# Side-chain changes in a minibinder against a Francisella outer membrane protein

The target was an outer membrane protein from Francisella, possibly a single domain of it. Its binding site lay mostly on β-strands, including those near both ends of the chain, and took in one nearby loop.

Target sequence: MSKGGGTVVANLGYRFSESYAVEFVYQNFLVSQYNTTQVNNYFAGAAKYYYKINDYVTAYAAAGLGIGYTNINGIANQRNAPASYLATNNTWRGFAVFPVGVMFPIKYVDNLSLKVTYTYSISFSENSQNFVTSGLQYSF

The binder was a 77-residue miniprotein whose first strand paired with target strands while its first helix rested alongside.

Starting binder sequence: DPDYVYVEFDDDGGYYSEIAIIAALLIIAVALARKIKKLKKKGDEDDEEEIEMLIQFLQDVIQTLKDEYGVNVDIDV

A model of the two together, with the target as the first chain:
């Protein structure tokens, strides 16, 4: 179960073929636990594969690696809280990311798509994270 | 050179929804501005009605950014 908080994801990418792209991804997300707020800033590079299902739907999957910066603010209100929550700590962590999703072209504006993504990420030193996000993608 | 950009979000209590909506409106504004400039450069008289419609839409997006979110954008087409 995801611990409270939302997320925003932004990227810049280069689609060098009909099927393949590389992208740089930034993700900010919050986790609230133990009377603290954990702010995470993830930066990743990913390779992405596109599969056009039909004229209305394109699926994609990607794999990437990155680093994240975690800042924990507040004072934990439980004496058994993990050490990462017991004080204000700022740490860098490695992680892997595996987004999968679908895109739907928006008929009225060229090169603009609505997208929905499920992202699984796993930190080398902490628990995994899961996100379902929606948004827009524009091709120049 | 990058050739695509996206923004996505998952809202929990509204913090990210405002930022994500602003980013989405900015992406839409850039997409509209680029389409308008492309059509103007082409110079096809048949596109005149579409250009005017797109300019109106861009103006509406810019006004929404200003009125609803306090974001001032200066895009020249």
């Amino acid at each position: 179960m995801s611990k409270g908080g939302g997320t925003v994801v932004a990227n810049l990418g280069y689609r060098f073929s009909e099927s393949y792209a590389v992208e740089f991804v930034y993700q900010n997300f919050l986790v609230s636990q133990y009377n603290t707020t954990q702010v995470n800033n993830y930066f990743a590079g990913a390779a992405k594969y596109y599969y056009k299902i039909n004229d209305y739907v394109t699926a994609y999957a990607a794999a990437g690696l990155g680093i994240g910066y975690t800042n924990i603010n507040g004072i934990a209100n439980q004496r058994n809280a993990p050490a990462s929550y017991l004080a204000t700590n700022n740490t860098w962590r490695g992680f892997a990311v595996f987004p999968v999703g679908v895109m739907f072209p928006i008929k009225y504006v060229d090169n603009l798509s609505l997208k929905v993504t499920y992202t699984y990420s796993i930190s080398f030193s902490e628990n995994s994270q899961n996100f379902v996000t929606s948004g827009l993608q524009y091709s120049f | 050179d990058p050739d695509y950009v996206y923004v996505e979000f998952d809202d929990d209590g509204g913090y990210y929804s405002e930022i994500a909506i602003i980013a989405a409106l900015l992406i839409i504004a850039v997409a509209l501005a680029r389409k308008i400039k492309k059509l103007k450069k082409k110079g096809d008289e048949d596109d005149e009605e579409e250009i005017e419609m797109l300019i109106q839409f861009l103006q509406d997006v810019i006004q929404t950014l200003k009125d609803e979110y306090g974001v001032n954008v200066d895009i020249d087409v």

All structures and binding outcomes described here were computed, not measured. Each step changed the best design so far, called the reference, and was compared with it.

## The paired strand and its surroundings

Step 1 changed binder Tyr4 to Trp and Glu8 to Leu. Tyr4, in the opening loop, had hydrogen-bonded to target Glu23. Glu8, in the strand, had formed a salt bridge with target Lys115 and hydrogen bonds with Thr117 and Thr133. The variant scored below the reference and could not be placed reliably. Leucine cannot make those polar contacts, although the bulkier tryptophan may also have contributed.

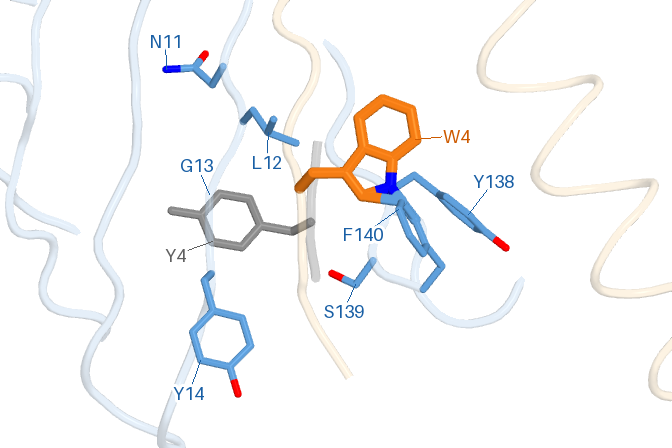
Binder Tyr4 to Trp near target Asn11, Tyr14 and Ser139, with the old side chain gray, the new one orange and target residues blue. Dashes in these pictures mark polar contacts in a single prediction; only those that persist from model to model count as bonds in the text.

Step 2 changed binder Glu8 to Lys alone, reversing the charge that faced target Lys115. Binding was predicted to be weaker, and the pose was uncertain. Repulsion between the two lysines, in place of a salt bridge, was a plausible cause.

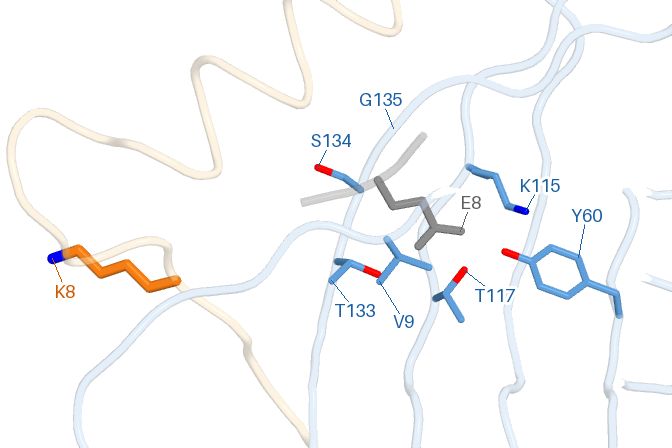
Binder Glu8 to Lys, laid onto the earlier pose, beside target Lys115, Thr117 and Thr133.

In step 3, binder Asp10 to Val altered a strand residue that had touched the target only through backbone pairing with Thr7. The variant scored about level with the reference and was not kept. No dependable pose emerged, but the result suggested that the aspartate side chain had added little.

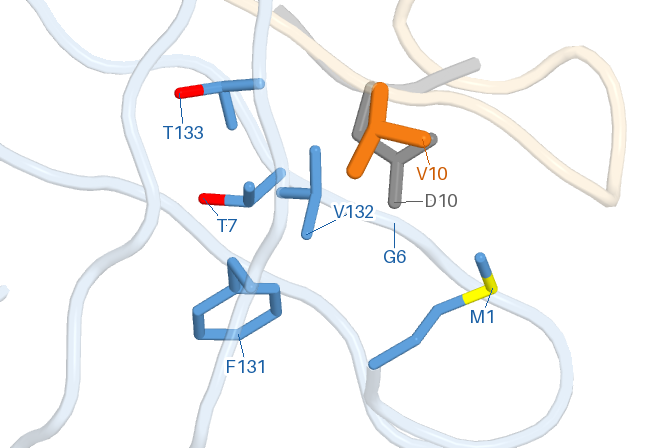
Binder Asp10 to Val near target Gly6, Thr7 and Thr133.

Step 4 combined binder Val5 to Ala in the strand with Ala31 to Pro in the first helix. Val5 had rested on target Leu12 and Phe140 and paired with Tyr138, which Ala31 also touched. Predicted binding was essentially unchanged, so the reference stayed. The pose shifted: binder Ala5 paired with target Phe140, binder Tyr4 paired with target Arg15, and Pro31 met target Val109 and Tyr138. New contacts may have offset lost ones and the usual cost of proline in a helix.

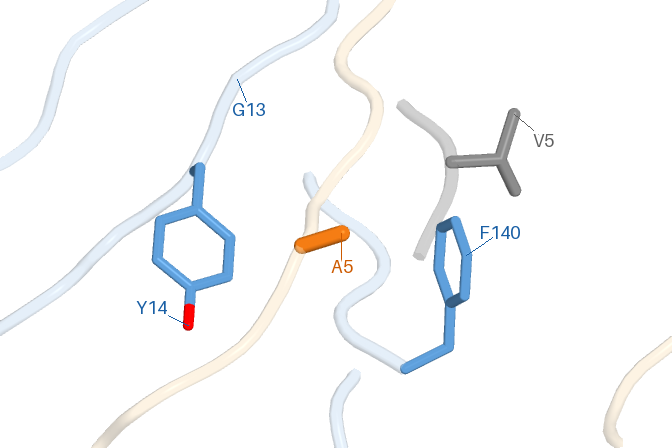
Binder Val5 to Ala near target Gly13, Tyr14 and Phe140, with the old binder laid onto the new pose.

Step 5 changed binder Tyr6 to Arg. This strand tyrosine had hydrogen-bonded to target Glu23 and lain against Asn11, Lys115 and Gln137. The variant scored below the reference, with no well-defined pose. Arginine might have complemented target Glu23, but it removed an aromatic ring and probably brought positive charge close to Lys115.

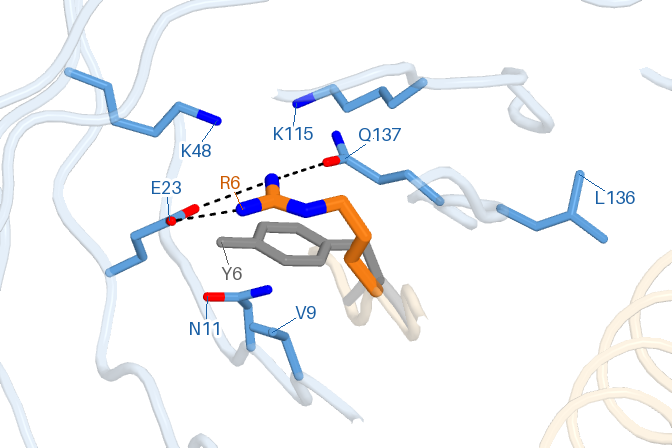
Binder Tyr6 to Arg among target Asn11, Glu23, Lys48 and Lys115.

Step 6 changed binder Asp10 to Glu, adding one methylene group to the residue paired with target Thr7. This design was predicted to bind far more tightly and became the reference. The strand slid along the target by two residues, so that binder Tyr6 paired with target Gly13 and binder Glu10 with target Val9. Glu10 took over the site formerly held by Glu8, with a salt bridge to target Lys115 and hydrogen bonds to Thr117 and Thr133. Glutamate's longer reach probably let it satisfy this polar cluster and stabilize the new alignment.

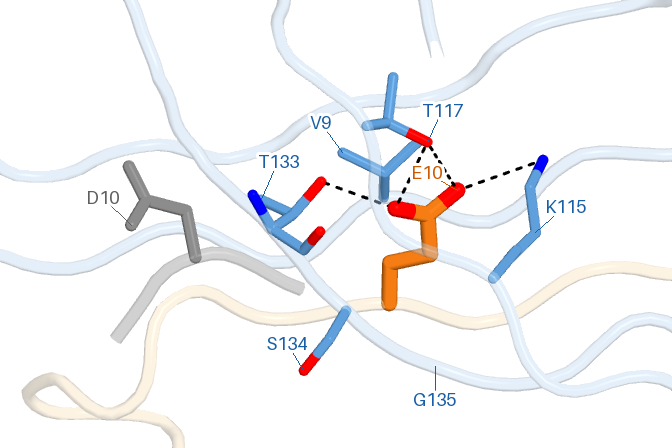
Binder Asp10 to Glu beside target Lys115, Thr117 and Thr133, with the old binder laid onto the new pose.

## The helices and the start of the strand

Step 7 changed binder Glu50 to Ile at a second-helix position with no lasting target contact. The variant scored below the reference. Isoleucine made no stable contact either, so the interface did not explain the decline.

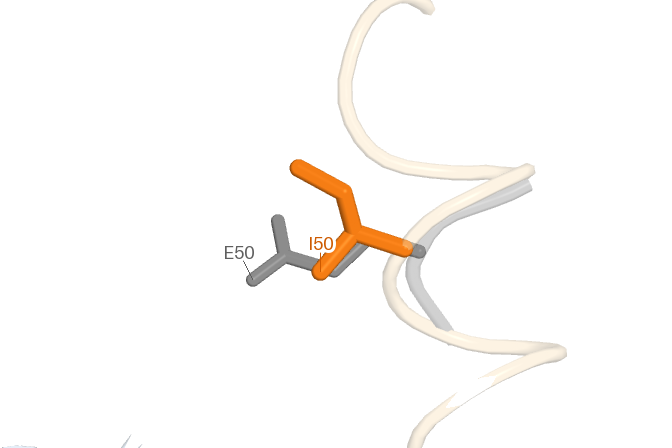
Binder Glu50 to Ile, with no target residue near enough to be drawn.

Step 8 brought together binder Tyr4 to Pro and Val7 to Ile. Tyr4 had hydrogen-bonded to target Arg15 and touched Ser139, while Val7 had paired with target Tyr138 and leaned on Phe140. The variant scored far above the reference, and both changes were carried forward. Pro4 kept the backbone bond to target Arg15 and, along with binder Val5, now lay against target Tyr14. Ile7 retained the valine's contacts. Proline may have stiffened the loop, and isoleucine may have covered Phe140 better, but their shares could not be separated.

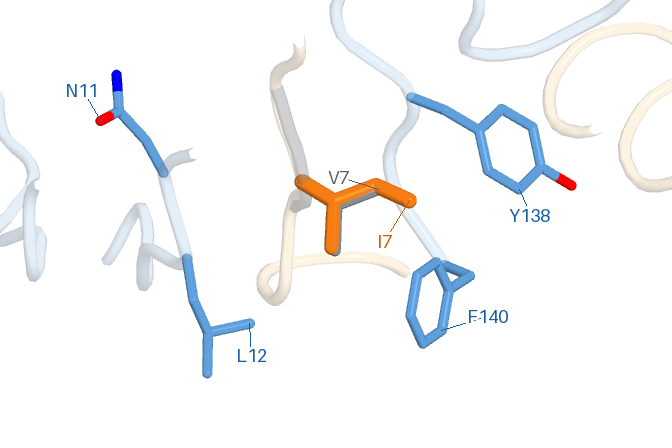
Binder Val7 to Ile near target Leu12, Tyr138 and Phe140.

In step 9, binder Lys35 to Gln replaced a first-helix residue that had formed a salt bridge with Asp110 in the target loop. Tighter binding was predicted, and this design became the reference. Gln35 hydrogen-bonded to the backbone of target Asp110 and touched Val109. Binder Ala31 gained contact with target Leu112, while binder Leu32 left target Val109. The neutral amide may have seated the helix better than the charge pair had.

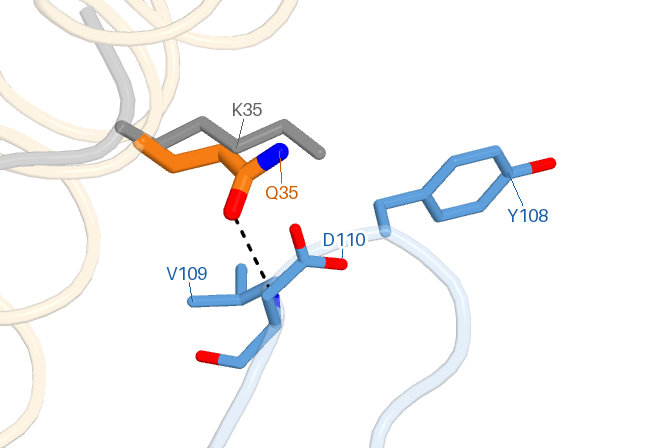
Binder Lys35 to Gln beside target Tyr108, Val109 and Asp110.

## The loops flanking the strand

Step 10 changed binder Asp12 to Ser just beyond the strand. The aspartate had nestled against target Gly6 and Thr7 and hydrogen-bonded to the Thr7 backbone. The variant was predicted to bind far more weakly. Serine kept the hydrogen bonds but lost the packing. Binder Tyr15 also lost its backbone bond to target Gly5, and binder Ile27 its contact with target Tyr138. The smaller side chain probably supported this loop less well.

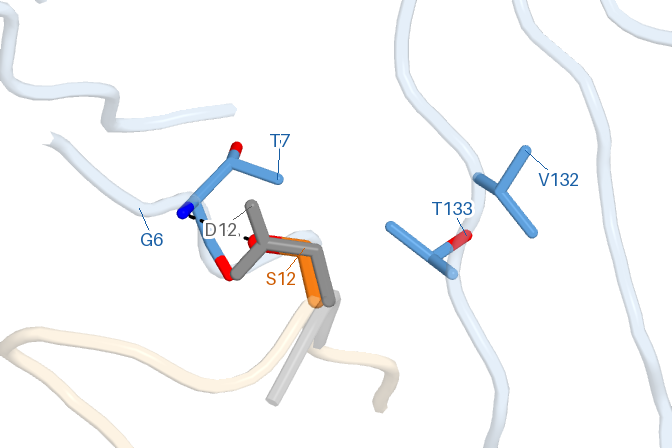
Binder Asp12 to Ser near target Gly6, Thr7, Val132 and Thr133.

Step 11 repeated binder Asp12 to Ser, next to target Gly6 and Thr7, and added Ile21 to Ala at a first-helix position without persistent target contact. The pair scored below the reference, though by less than serine alone. Ser12 again lost its packing and binder Ile27 again left target Tyr138, but the binder's Tyr15 backbone bond survived. Ala21 formed no regular contact that would explain the milder decline.

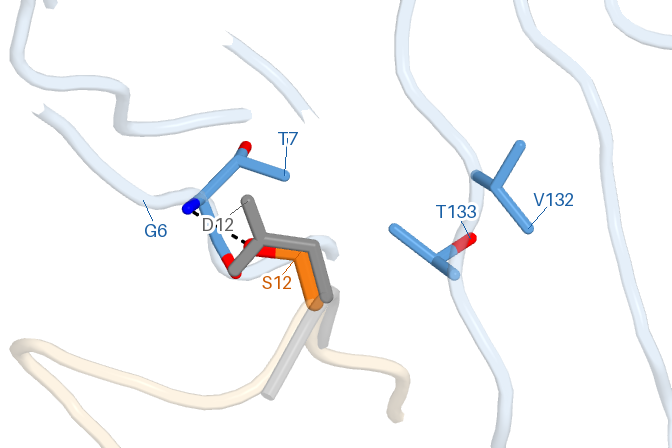
Binder Asp12 to Ser in the double variant, with target Gly6, Thr7, Val132 and Thr133.

Step 12 changed binder Pro4 to Tyr and Ile27 to Leu. Pro4 had touched target Tyr14 and paired with Arg15, and Ile27, in the first helix, had covered target Leu136 and Tyr138. This variant scored far below the reference. Leu27 kept the same partners, whereas Tyr4 traded target Tyr14 for its earlier contacts with Arg15 and Ser139. Binder Asp3 moved onto target Tyr14 and lost Asn111, Ser139 and Phe140. The rearranged loop suggested that proline mattered, but a cost from leucine could not be excluded.

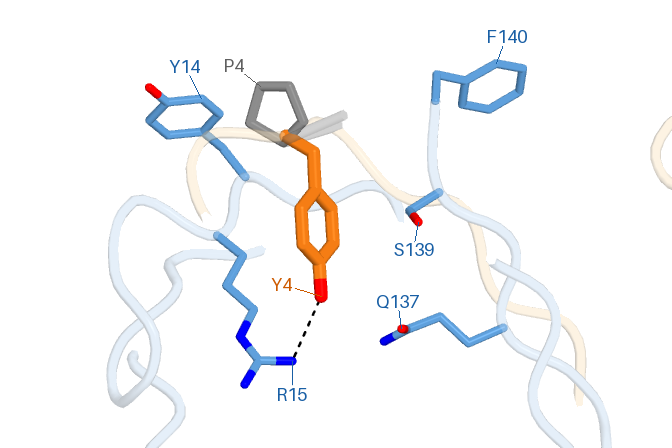
Binder Pro4 to Tyr near target Tyr14, Arg15, Ser139 and Phe140.

## The middle and far end of the strand

Step 13 changed binder Phe9 to Asn. Its ring had covered target Val8 and Ala10, and its backbone had paired with target Leu136. Much weaker binding was predicted, and the binder had no reliable placement. A small polar amide was probably a poor match for this nonpolar patch, and asparagine also tends to disfavor strands.

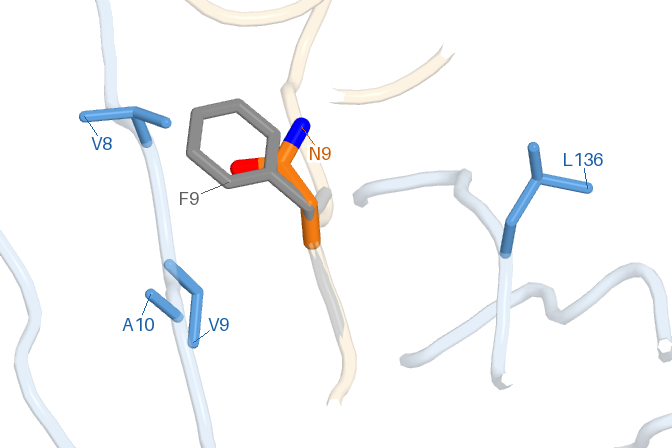
Binder Phe9 to Asn beside target Val8, Ala10 and Leu136.

In step 14, binder Asp11 to Ala altered a residue whose only target contact had been backbone pairing with Ser134. The variant scored below the reference. Alanine preserved the pairing and reached target Val8, but binder Ile27 lost target Tyr138. An indirect effect on the helix was possible, though the contacts gave no clear cause.

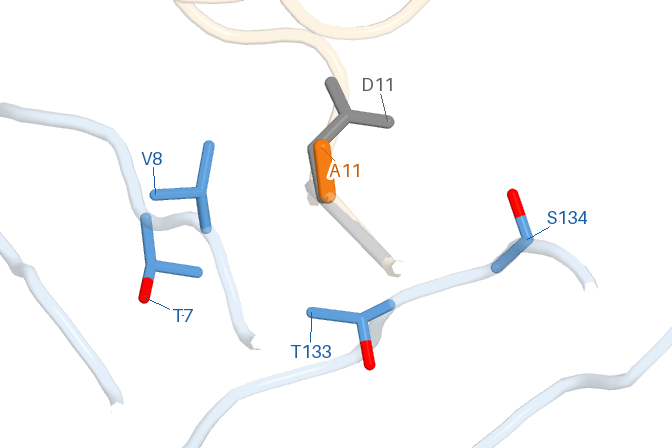
Binder Asp11 to Ala near target Thr7, Val8 and Ser134.

Step 15 combined binder Glu10 to Pro with Ala31 to Leu. Glu10 had engaged target Lys115, Thr117 and Thr133, and Ala31 had sat against target Leu112 and Tyr138. The design scored far below the reference and gave no trustworthy pose. Proline removed both the carboxylate and a backbone hydrogen-bond donor, which probably disrupted the strand. Leucine may also have crowded the helix contact.

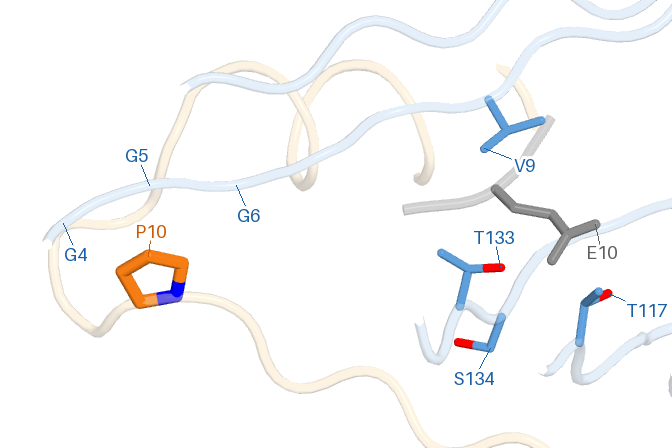
Binder Glu10 to Pro, laid onto the earlier pose, near target Val9, Thr117 and Thr133.

Step 16 changed binder Asp3 to Tyr and Glu10 to Ser. Asp3 had hydrogen-bonded to target Asn111 and touched Ser139 and Phe140, while Glu10 had filled the polar cluster around target Lys115. The variant was predicted to bind far more weakly. Tyr3 kept the same neighbors without the hydrogen bond. Ser10 still paired with target Val9 but no longer reached Lys115 or the threonines, and binder Glu8 lost its bonds to target Lys48 and Gln137. The depleted polar network was a likely cause, although neither change was tested alone.

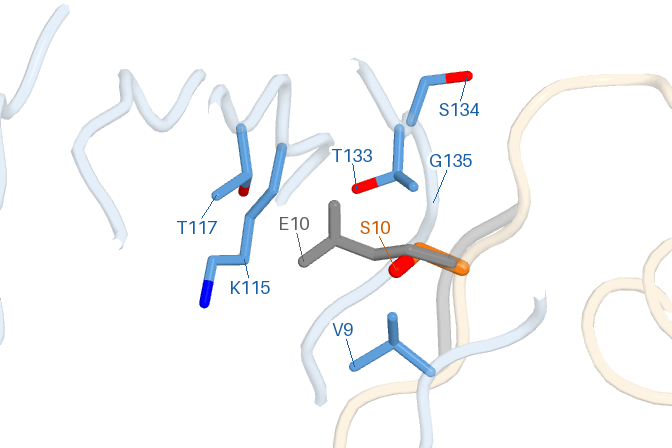
Binder Glu10 to Ser beside target Val9, Lys115, Thr117 and Thr133.

Step 17 joined binder Asp11 to Ala with Ile21 to Ala. Asp11 had paired with target Ser134, and Ile21 had no consistent target partner. The combination scored below the reference, much as Asp11 to Ala had alone. The backbone pairing persisted, Ala21 gained no contact, and binder Ile27 again lost target Tyr138, suggesting that the second change made little difference.

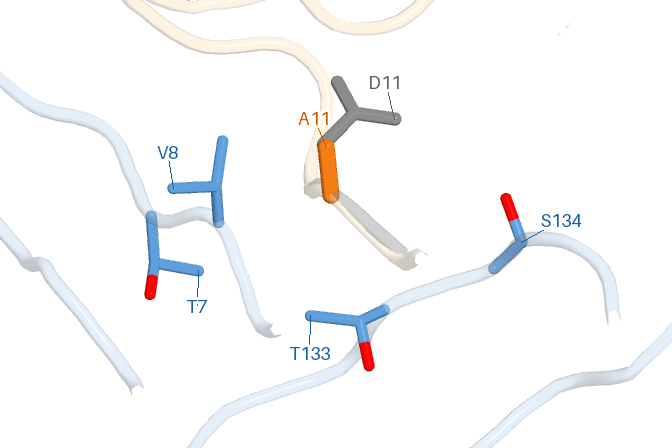
Binder Asp11 to Ala in the double variant, with target Thr7, Val8, Thr133 and Ser134.

## The interface as a whole

The best design came from step 9 and scored far above the start, with a confidently predicted interface. It carried Tyr4 to Pro, Val7 to Ile, Asp10 to Glu and Lys35 to Gln.

Final binder sequence: DPDPVYIEFEDDGGYYSEIAIIAALLIIAVALARQIKKLKKKGDEDDEEEIEMLIQFLQDVIQTLKDEYGVNVDIDV

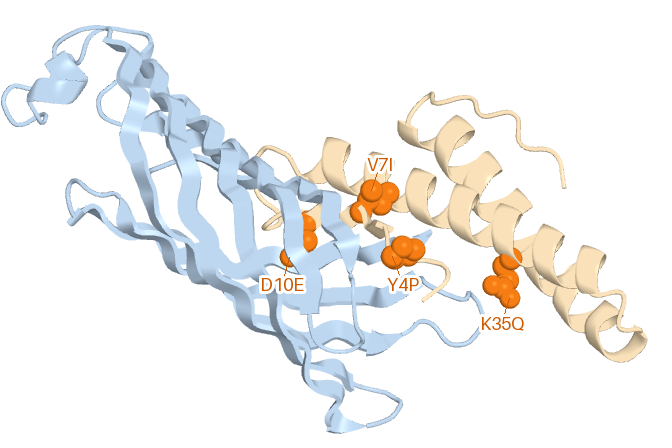
The final complex, with the target pale blue, the binder pale orange and side chains that differ from the start as orange spheres.

The predictions favored a binder strand paired with the target along both edges, with one polar and one nonpolar face. On the polar face, binder position 10 called for a long acidic side chain to reach target Lys115, Thr117 and Thr133. Beside it, binder Glu8 met target Lys48 and Lys115, and binder Tyr6 bonded to target Glu23. On the nonpolar face, binder Phe9 covered target Val8 and Ala10, while binder Val5 and Ile7 met target Phe140.

Around the strand, the predictions favored binder Pro4 (introduced with Ile7) against target Tyr14, aspartates at binder positions 11 and 12, and neutral Gln35 at the target loop. Nonpolar binder residues 27, 28 and 31 lay over target Leu136 and Tyr138. The predictions disfavored positive charge facing target Lys115, a small polar residue at binder position 9, smaller side chains at 11 and 12, isoleucine at 50, and the combinations that removed Glu10 or Pro4.